The surface this binder covers is a patch of strands, short helical turns and loops on a peptidase C51 domain-containing protein from an unclassified Pedobacter. It mixes aromatic side chains with acidic and basic ones. Every structure here is modelled, so read each effect on binding as a prediction rather than a measurement.

The target sequence is: MLRDQNDLKRSNIVQLAQRETGVREIGNTNRGKRVEEYLAYVSLTGGEPWCAAYISWIYGQGGYVKPRSAWSPDLLPASRLVKMPLSADVFGIYFPELKRIAHVGIVVSRDGDWILGSEGNTNVDGSREGNGVYLKRRHIRTIAKYADWVTNGKEVGQ

The starting design, a 91-residue minibinder, is: NDDDDPFSEEQMAKPEKFLKKHPDALDELREKDENSEEDGIEVSANFLLDIYKKGQFDKLRGQILALFQLMMSKSYAELMALFKEKVRKAQ

Backbone model:
């Protein structure tokens, strides 16, 4: 039995995210039954980019009030930033052409300089213009920011 | 099939040597880009030109290009055209 309740909470978030692996849009439309559930959680109807909505939905399924936003930068606020990831942490990818974080995912595990992440609106190549939920390896030096939403996270109905 | 896959296991391992040798490179690019009024493609092209001028580009060409291909959503071709022009003008 783990002594740290945060370890159990991180494991639960990771399990929820891994269960979504294989969800796909209808074509490249940002639509589909499950994708629209992610978007509805952040008050969108469909047809929008959904990587941040996916992460928000996972945390909501885990009983957390936050993060809950369709806007990727909102998932990586200064107050939540950490330098090195733990499982369940949110990670963000910076895109120079957009001058912001424009793609996010959940850390599943770390092996040396690589993380395994759960990402929505991506593909096997890791593009932000993908069609589904994938488990994807990324080098830690390609990640701009990590955020911890588990430690001192606000949970619904404790 | 993997015969001519540009993202074969060998290709997907490409950025690791560059990132190991220059672990802060992408943080530096991000900081420059965030603090610049120039668009991110211009900032990125200047960053590539700097690597080229330091003699680091040819040895790690494939790794650097693969990294920028992954970092650019729709503008990789535009970035490459701009970078090539900056190299030509710098000669």

Each variant is built on the incumbent, the best design so far, and compared with it. Mutations are always in the binder, and every residue named with a number above 91 belongs to the target.

We begin with p.Asp33Trp in the binder's second helix. The aspartate packs on the target's Tyr94, Pro96 and Lys99, hydrogen-bonds to Tyr94, and holds Lys99 through a salt bridge and a backbone hydrogen bond. In the presence of tryptophan, predicted binding appears greatly diminished. No reliable pose emerges, probably because a bulky ring cannot replace a small polar group in so close a fit.

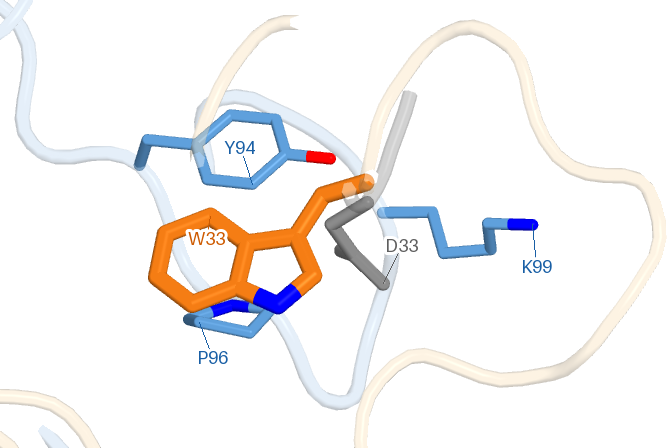
The site of p.Asp33Trp, with the old side chain gray, the new one orange, and the target's Tyr94, Pro96 and Lys99 blue. Each close-up shows one of several predicted models, with close polar atoms joined by dashes; the text counts only contacts that most of the models share.

Next, p.Met72Gly removes a loop side chain that rests on the target's Pro96. With glycine, the modelled complex seems far more loosely bound, and the binder's placement becomes uncertain. Glycine offers almost no packing surface and may also loosen the loop.

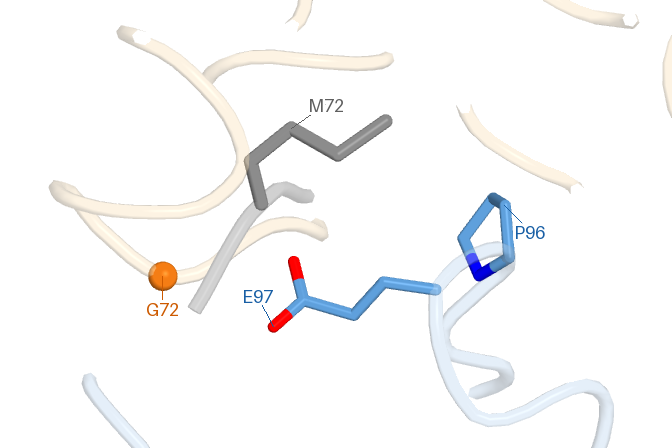
The mutation p.Met72Gly beside the target's Pro96 and Glu97.

In the first helix, p.Met12Gln replaces a methionine that only grazes the target's Trp114. Predicted binding goes up, and this variant becomes the incumbent. Glutamine packs on Trp114 and Arg138, the binder's Ala13 also meets Trp114, and its Glu9 forms a salt bridge with Arg137. A polar side chain plausibly suits this arginine-rich edge better.

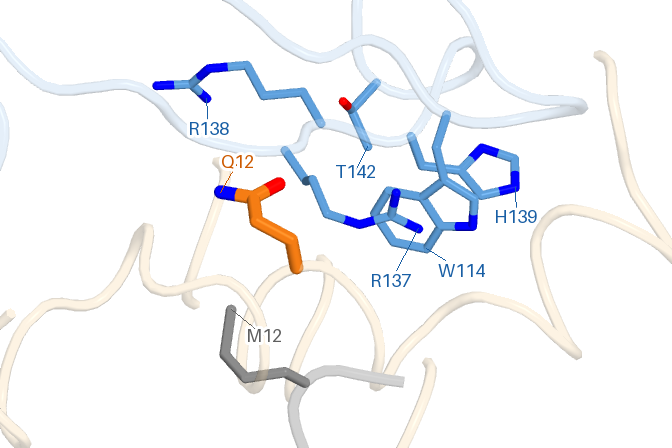
The mutation p.Met12Gln with the target's Trp114, Arg137 and Arg138.

The pair p.Gln63Met and p.Phe68Lys alters fourth-helix residues that make no steady target contact. In their presence, modelled binding appears enhanced, and both are carried forward. Neither new residue makes steady contact either, but the pose shifts. The binder's Ile41 and Met71 gain packing on Glu97, and Met72 on Phe95, while the Glu9 contacts with Arg137 and the Gln12 contact with Arg138 disappear. The benefit seems indirect, and we cannot assign it to either mutation.

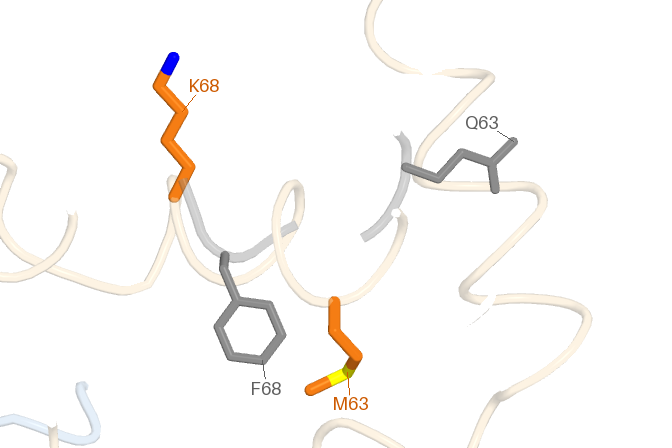
The mutations p.Gln63Met and p.Phe68Lys, with no target residue near enough to draw.

Now consider p.Glu38Gln with p.Leu70Tyr, both in loops. Glu38 makes a backbone hydrogen bond to the target's Lys99, and Leu70 brushes Ile93 through Glu97 as well as Thr142. With this pair, the predicted complex seems much more loosely bound. Gln38 keeps the hydrogen bond and Tyr70 packs on Ile93 and Thr142, so the contacts do not explain the loss. Either the missing charge or the added bulk could be responsible.

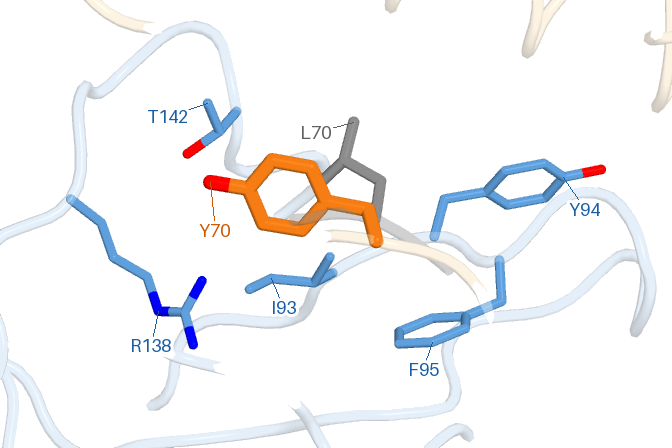
The mutation p.Leu70Tyr among the target's Ile93, Tyr94, Phe95 and Thr142.

In the third helix, p.Val43Ala trims a valine that lightly touches the target's Lys99. Computed binding goes down. Alanine makes no steady contact, and although the binder's Leu29 gains packing on Pro96, hydrogen bonds from Ser73 to Glu129 and from Ser75 to Glu97 are lost. The valine may help position other parts of the binder.

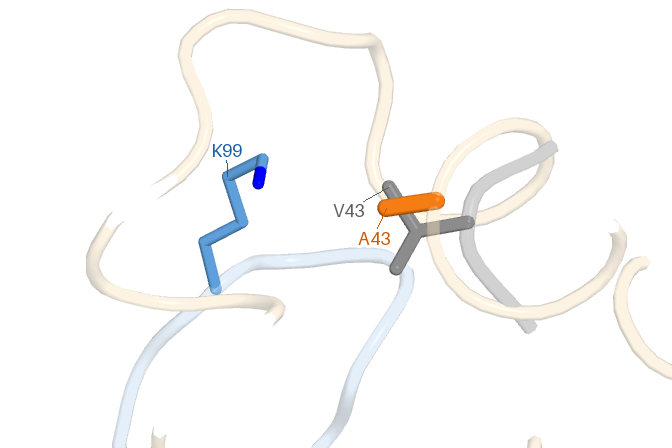
The mutation p.Val43Ala near the target's Lys99.

Back in the second helix, p.Arg30Asn shortens a side chain that lies against the target's Tyr94 and Ala144. In the presence of asparagine, predicted binding appears sharply diminished. The new residue still meets Tyr94 but no longer Ala144, suggesting that reach is part of what arginine supplies.

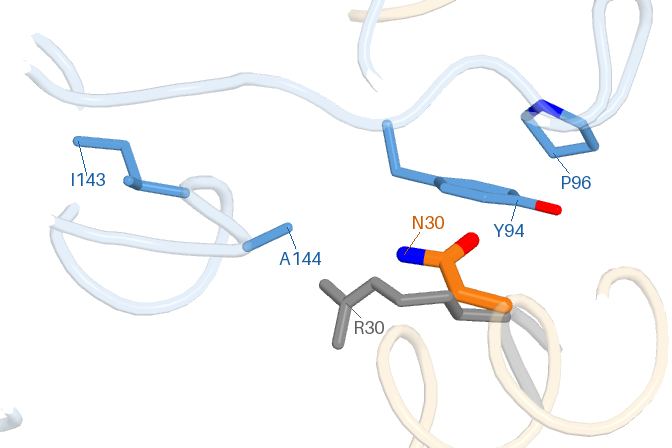
The mutation p.Arg30Asn with the target's Tyr94, Pro96 and Ala144.

One helical turn along, p.Glu34Lys reverses the charge of a residue that packs on the target's Tyr94. With lysine, the modelled complex seems far more loosely bound, and no dependable pose is found. A positive charge may be unwelcome on the stretch of binder that receives the target's Lys99.

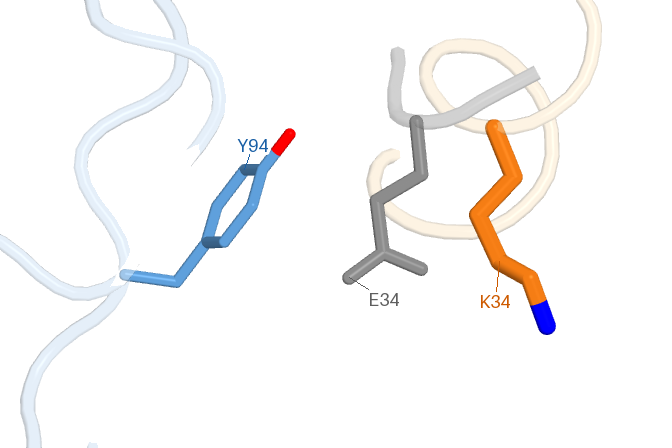
The mutation p.Glu34Lys beside the target's Tyr94.

The following variant combines p.Arg30Tyr and p.Leu70Gln. The arginine packs on the target's Tyr94 and Ala144, while the leucine skims Thr142 and the segment from Ile93 to Glu97. Predicted binding goes down steeply. Without a trustworthy pose there are no new contacts to read, and this variant alone cannot separate the two mutations.

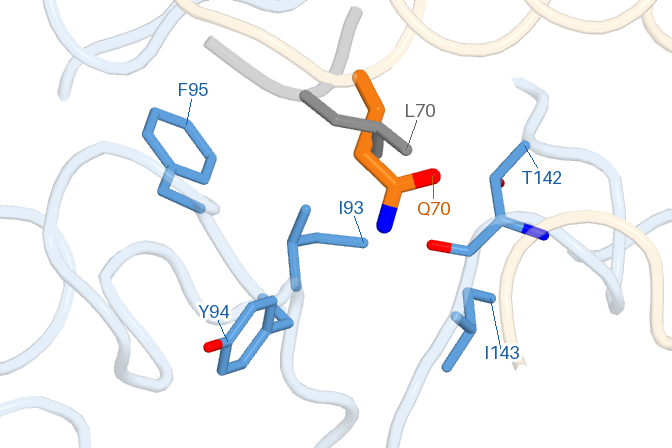
The mutation p.Leu70Gln among the target's Ile93, Tyr94, Phe95 and Thr142.

We return to the binder's loop with p.Met72Lys. In the incumbent, this methionine packs on the target's Phe95, Glu97, Arg128 and Glu129 and makes a backbone hydrogen bond to Glu97. In the presence of lysine, computed binding appears greatly diminished, with no settled placement. Lysine has comparable length and acidic partners nearby, so, taken with glycine, the result suggests a need for nonpolar bulk.

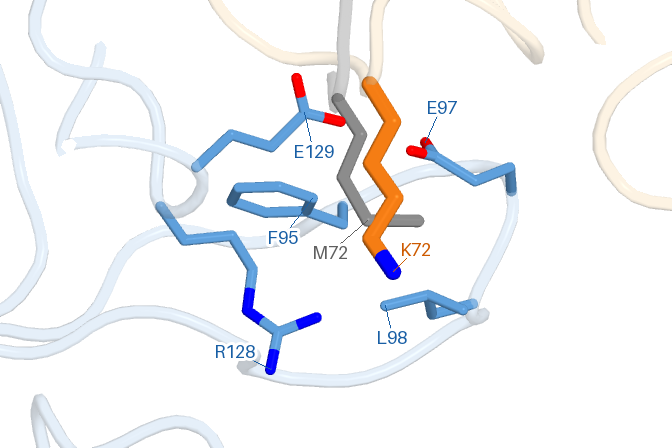
The mutation p.Met72Lys with the target's Phe95, Glu97, Arg128 and Glu129.

Next door, p.Met71Ala cuts back a methionine that packs on the target's Glu97. With alanine, the predicted complex seems much more loosely bound, and its arrangement is uncertain. A methyl group is probably too short to cover the glutamate's carbon chain or to brace the loop.

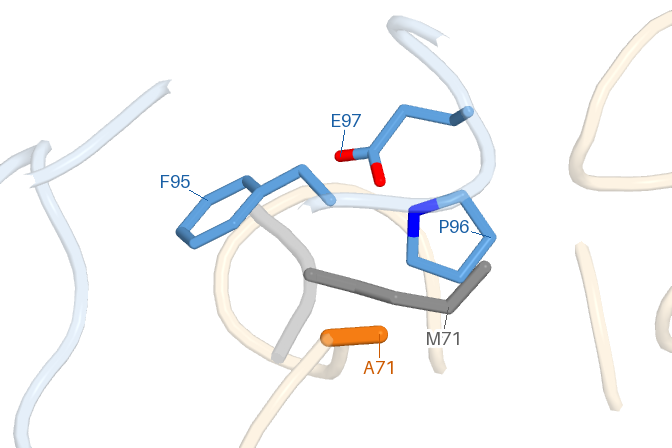
The mutation p.Met71Ala beside the target's Phe95, Pro96 and Glu97.

The mutation p.Asp33Tyr revisits the aspartate that engages the target's Tyr94, Pro96 and Lys99. Modelled binding goes down sharply, and no credible pose is obtained. Tyrosine can hydrogen-bond, but like tryptophan it is large and uncharged, and it probably crowds the site.

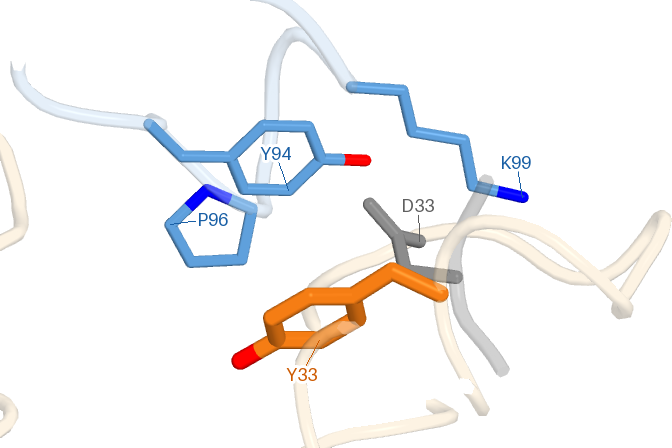
The mutation p.Asp33Tyr with the target's Tyr94, Pro96 and Lys99.

Now p.Arg30Tyr comes alone, again replacing the arginine that lies on the target's Tyr94 and Ala144. In its presence, predicted binding appears diminished. Tyrosine keeps both contacts and adds Pro96, but the backbone hydrogen bond between the binder's Ser73 and Glu129 is lost. Reach is apparently insufficient, and arginine's flexibility or charge may matter too. The loss is milder than that of the double mutant, which suggests that p.Leu70Gln does harm in that pairing.

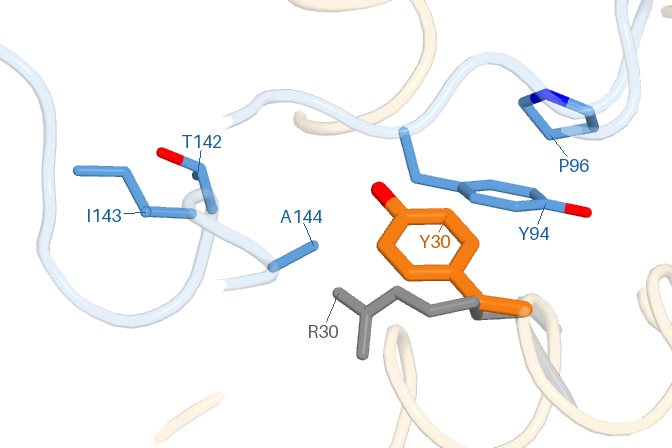
The mutation p.Arg30Tyr with the target's Tyr94, Pro96 and Ala144.

In the first helix, p.Pro15Leu replaces a proline with no steady target contact. With leucine, the modelled complex seems more tightly bound, and this variant becomes the incumbent. The new side chain only lightly touches the target's Trp114, His139 and Thr142. That nonpolar contact may help, as may removing a proline from a helix.

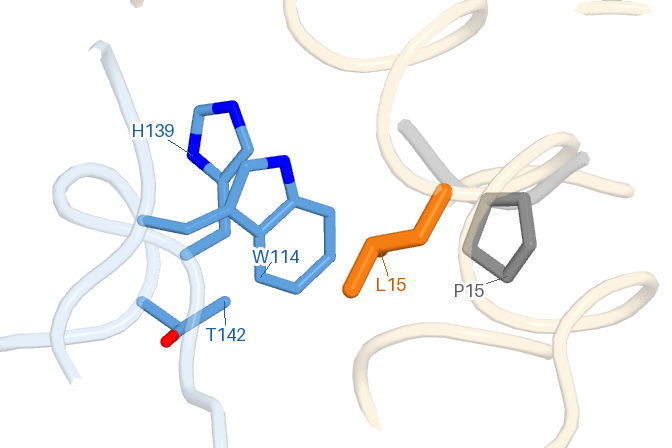
The mutation p.Pro15Leu near the target's Trp114, His139 and Thr142.

In the fourth helix, p.Leu67Phe enlarges a residue that grazes the target's Pro96. Predicted binding stays about where it is, so leucine remains. The ring likewise only grazes Pro96. Elsewhere, the binder's Met71 gains packing on Pro96 and Asp4 a backbone hydrogen bond to Arg128, but Asp5 approaches the like-charged Glu129, and the links from Asp24 to Arg141 and Ser73 to Glu129 vanish. These changes may cancel.

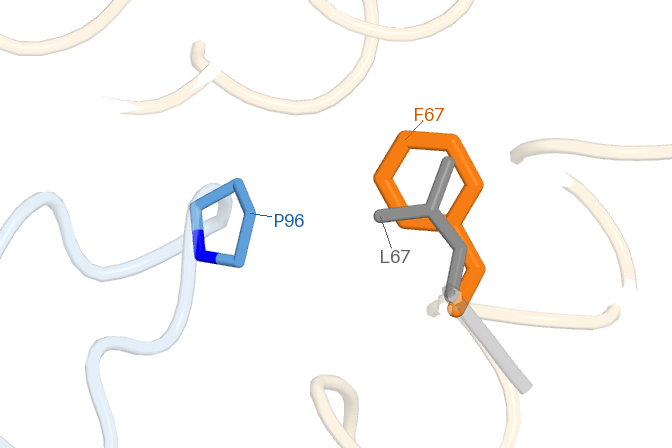
The mutation p.Leu67Phe beside the target's Pro96.

With p.Gln12Glu we charge a residue that, in the incumbent, packs on the target's Trp114 and hydrogen-bonds to Arg137. In the presence of glutamate, computed binding appears essentially unaffected, and glutamine stays. Glutamate keeps the Trp114 packing and forms a salt bridge with Arg137. The binder's Leu70 gains packing on Thr142, while Ser73 loses its hydrogen bond to Glu129. A salt bridge may offer little over a hydrogen bond here, since charged groups give up favorable hydration to pair.

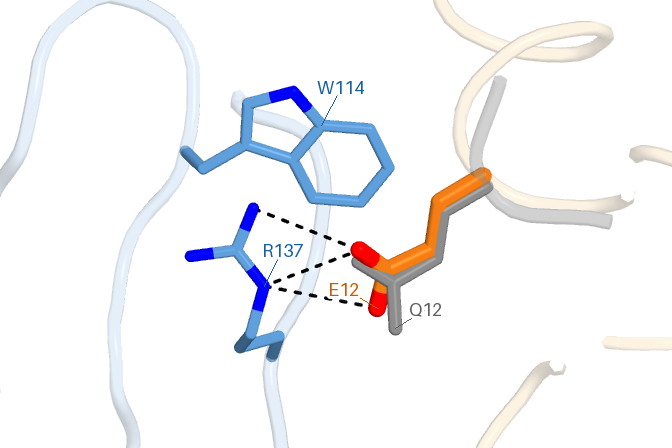
The mutation p.Gln12Glu with the target's Trp114 and Arg137.

The pair p.Glu34Gly and p.Glu38Pro replaces one glutamate that packs on the target's Tyr94 and another whose backbone bonds to Lys99. With both, the predicted complex seems more loosely bound. Gly34 has no steady contact, whereas Pro38 keeps the backbone bond. The binder's Asp33 loses its Pro96 packing and its backbone bond to Lys99, and Asp24 its salt bridge to Arg141. New contacts from Leu29 and Met71 to Pro96, and from Glu37 to Lys99, apparently do not compensate. Either mutation could be the cause.

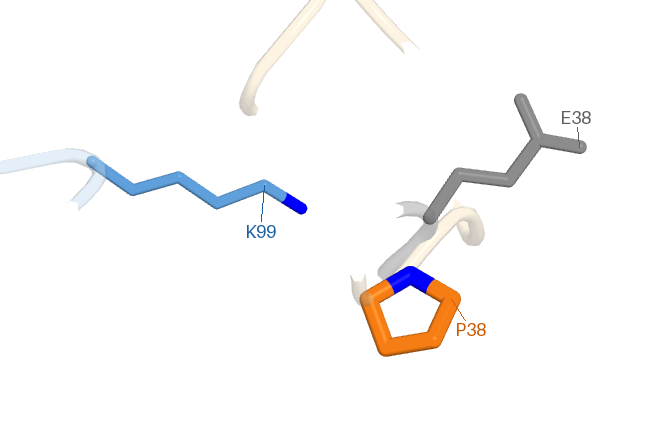
The mutation p.Glu38Pro beside the target's Lys99.

The mutation p.Leu67Tyr again changes the leucine that skims the target's Pro96. Modelled binding stays roughly level, and the incumbent is kept. Tyrosine packs on Pro96, as now do the binder's Leu29 and Met71. However, Asp33 loses its Pro96 packing and its salt bridge to Lys99, and Asp24 its salt bridge to Arg141. Contacts seem to be traded with no net gain.

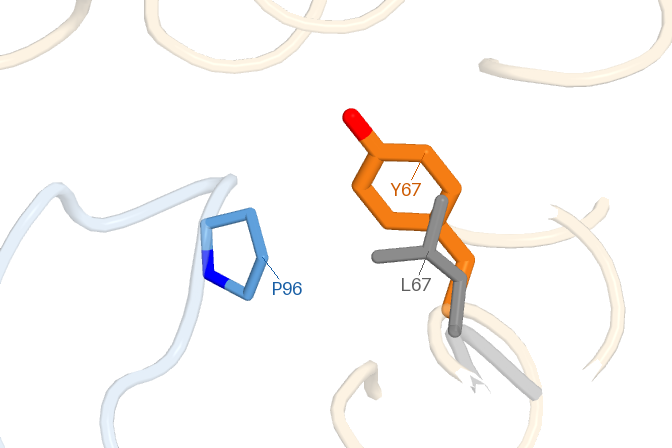
The mutation p.Leu67Tyr beside the target's Pro96.

The best design overall carries p.Met12Gln, p.Pro15Leu, p.Gln63Met and p.Phe68Lys. It is predicted to bind far better than the start, with a confidently modelled interface.

Its sequence is: NDDDDPFSEEQQAKLEKFLKKHPDALDELREKDENSEEDGIEVSANFLLDIYKKGQFDKLRGMILALKQLMMSKSYAELMALFKEKVRKAQ

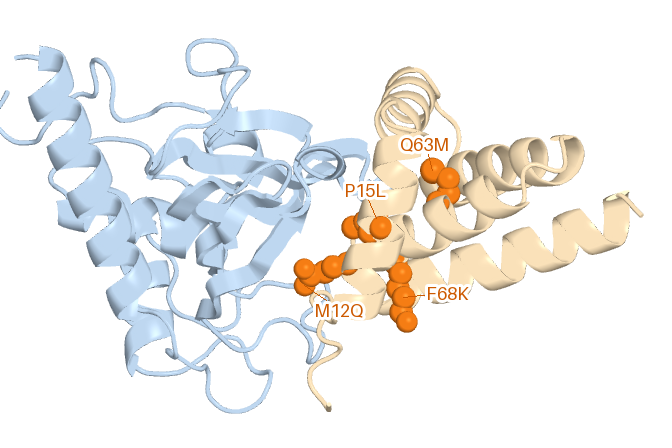
The final complex, with the target pale blue, the binder pale orange, and side chains that differ from the start as orange spheres.

What does this target want from a binder? The predictions favor close complementarity along its segment from Tyr94 to Lys99. On one side, the binder does best with a long arginine at position 30, a small aspartate at 33 and a glutamate at 34, followed by a loop whose backbone bonds to Lys99. On the other, the models favor long nonpolar methionines at 71 and 72, against Glu97 and Phe95, with valine at 43 and leucine at 70 in support.

Near the target's Trp114 and Arg137, the predictions favor glutamine or glutamate at binder position 12 and leucine over proline at 15. Methionine at 63 and lysine at 68 are favored as a pair, while 67 tolerates aromatic rings. The models argue against rings at 33, asparagine or tyrosine at 30, lysine at 34 or 72, and shrinking either loop methionine. An added contact is expected to help only if it does not cost as much elsewhere.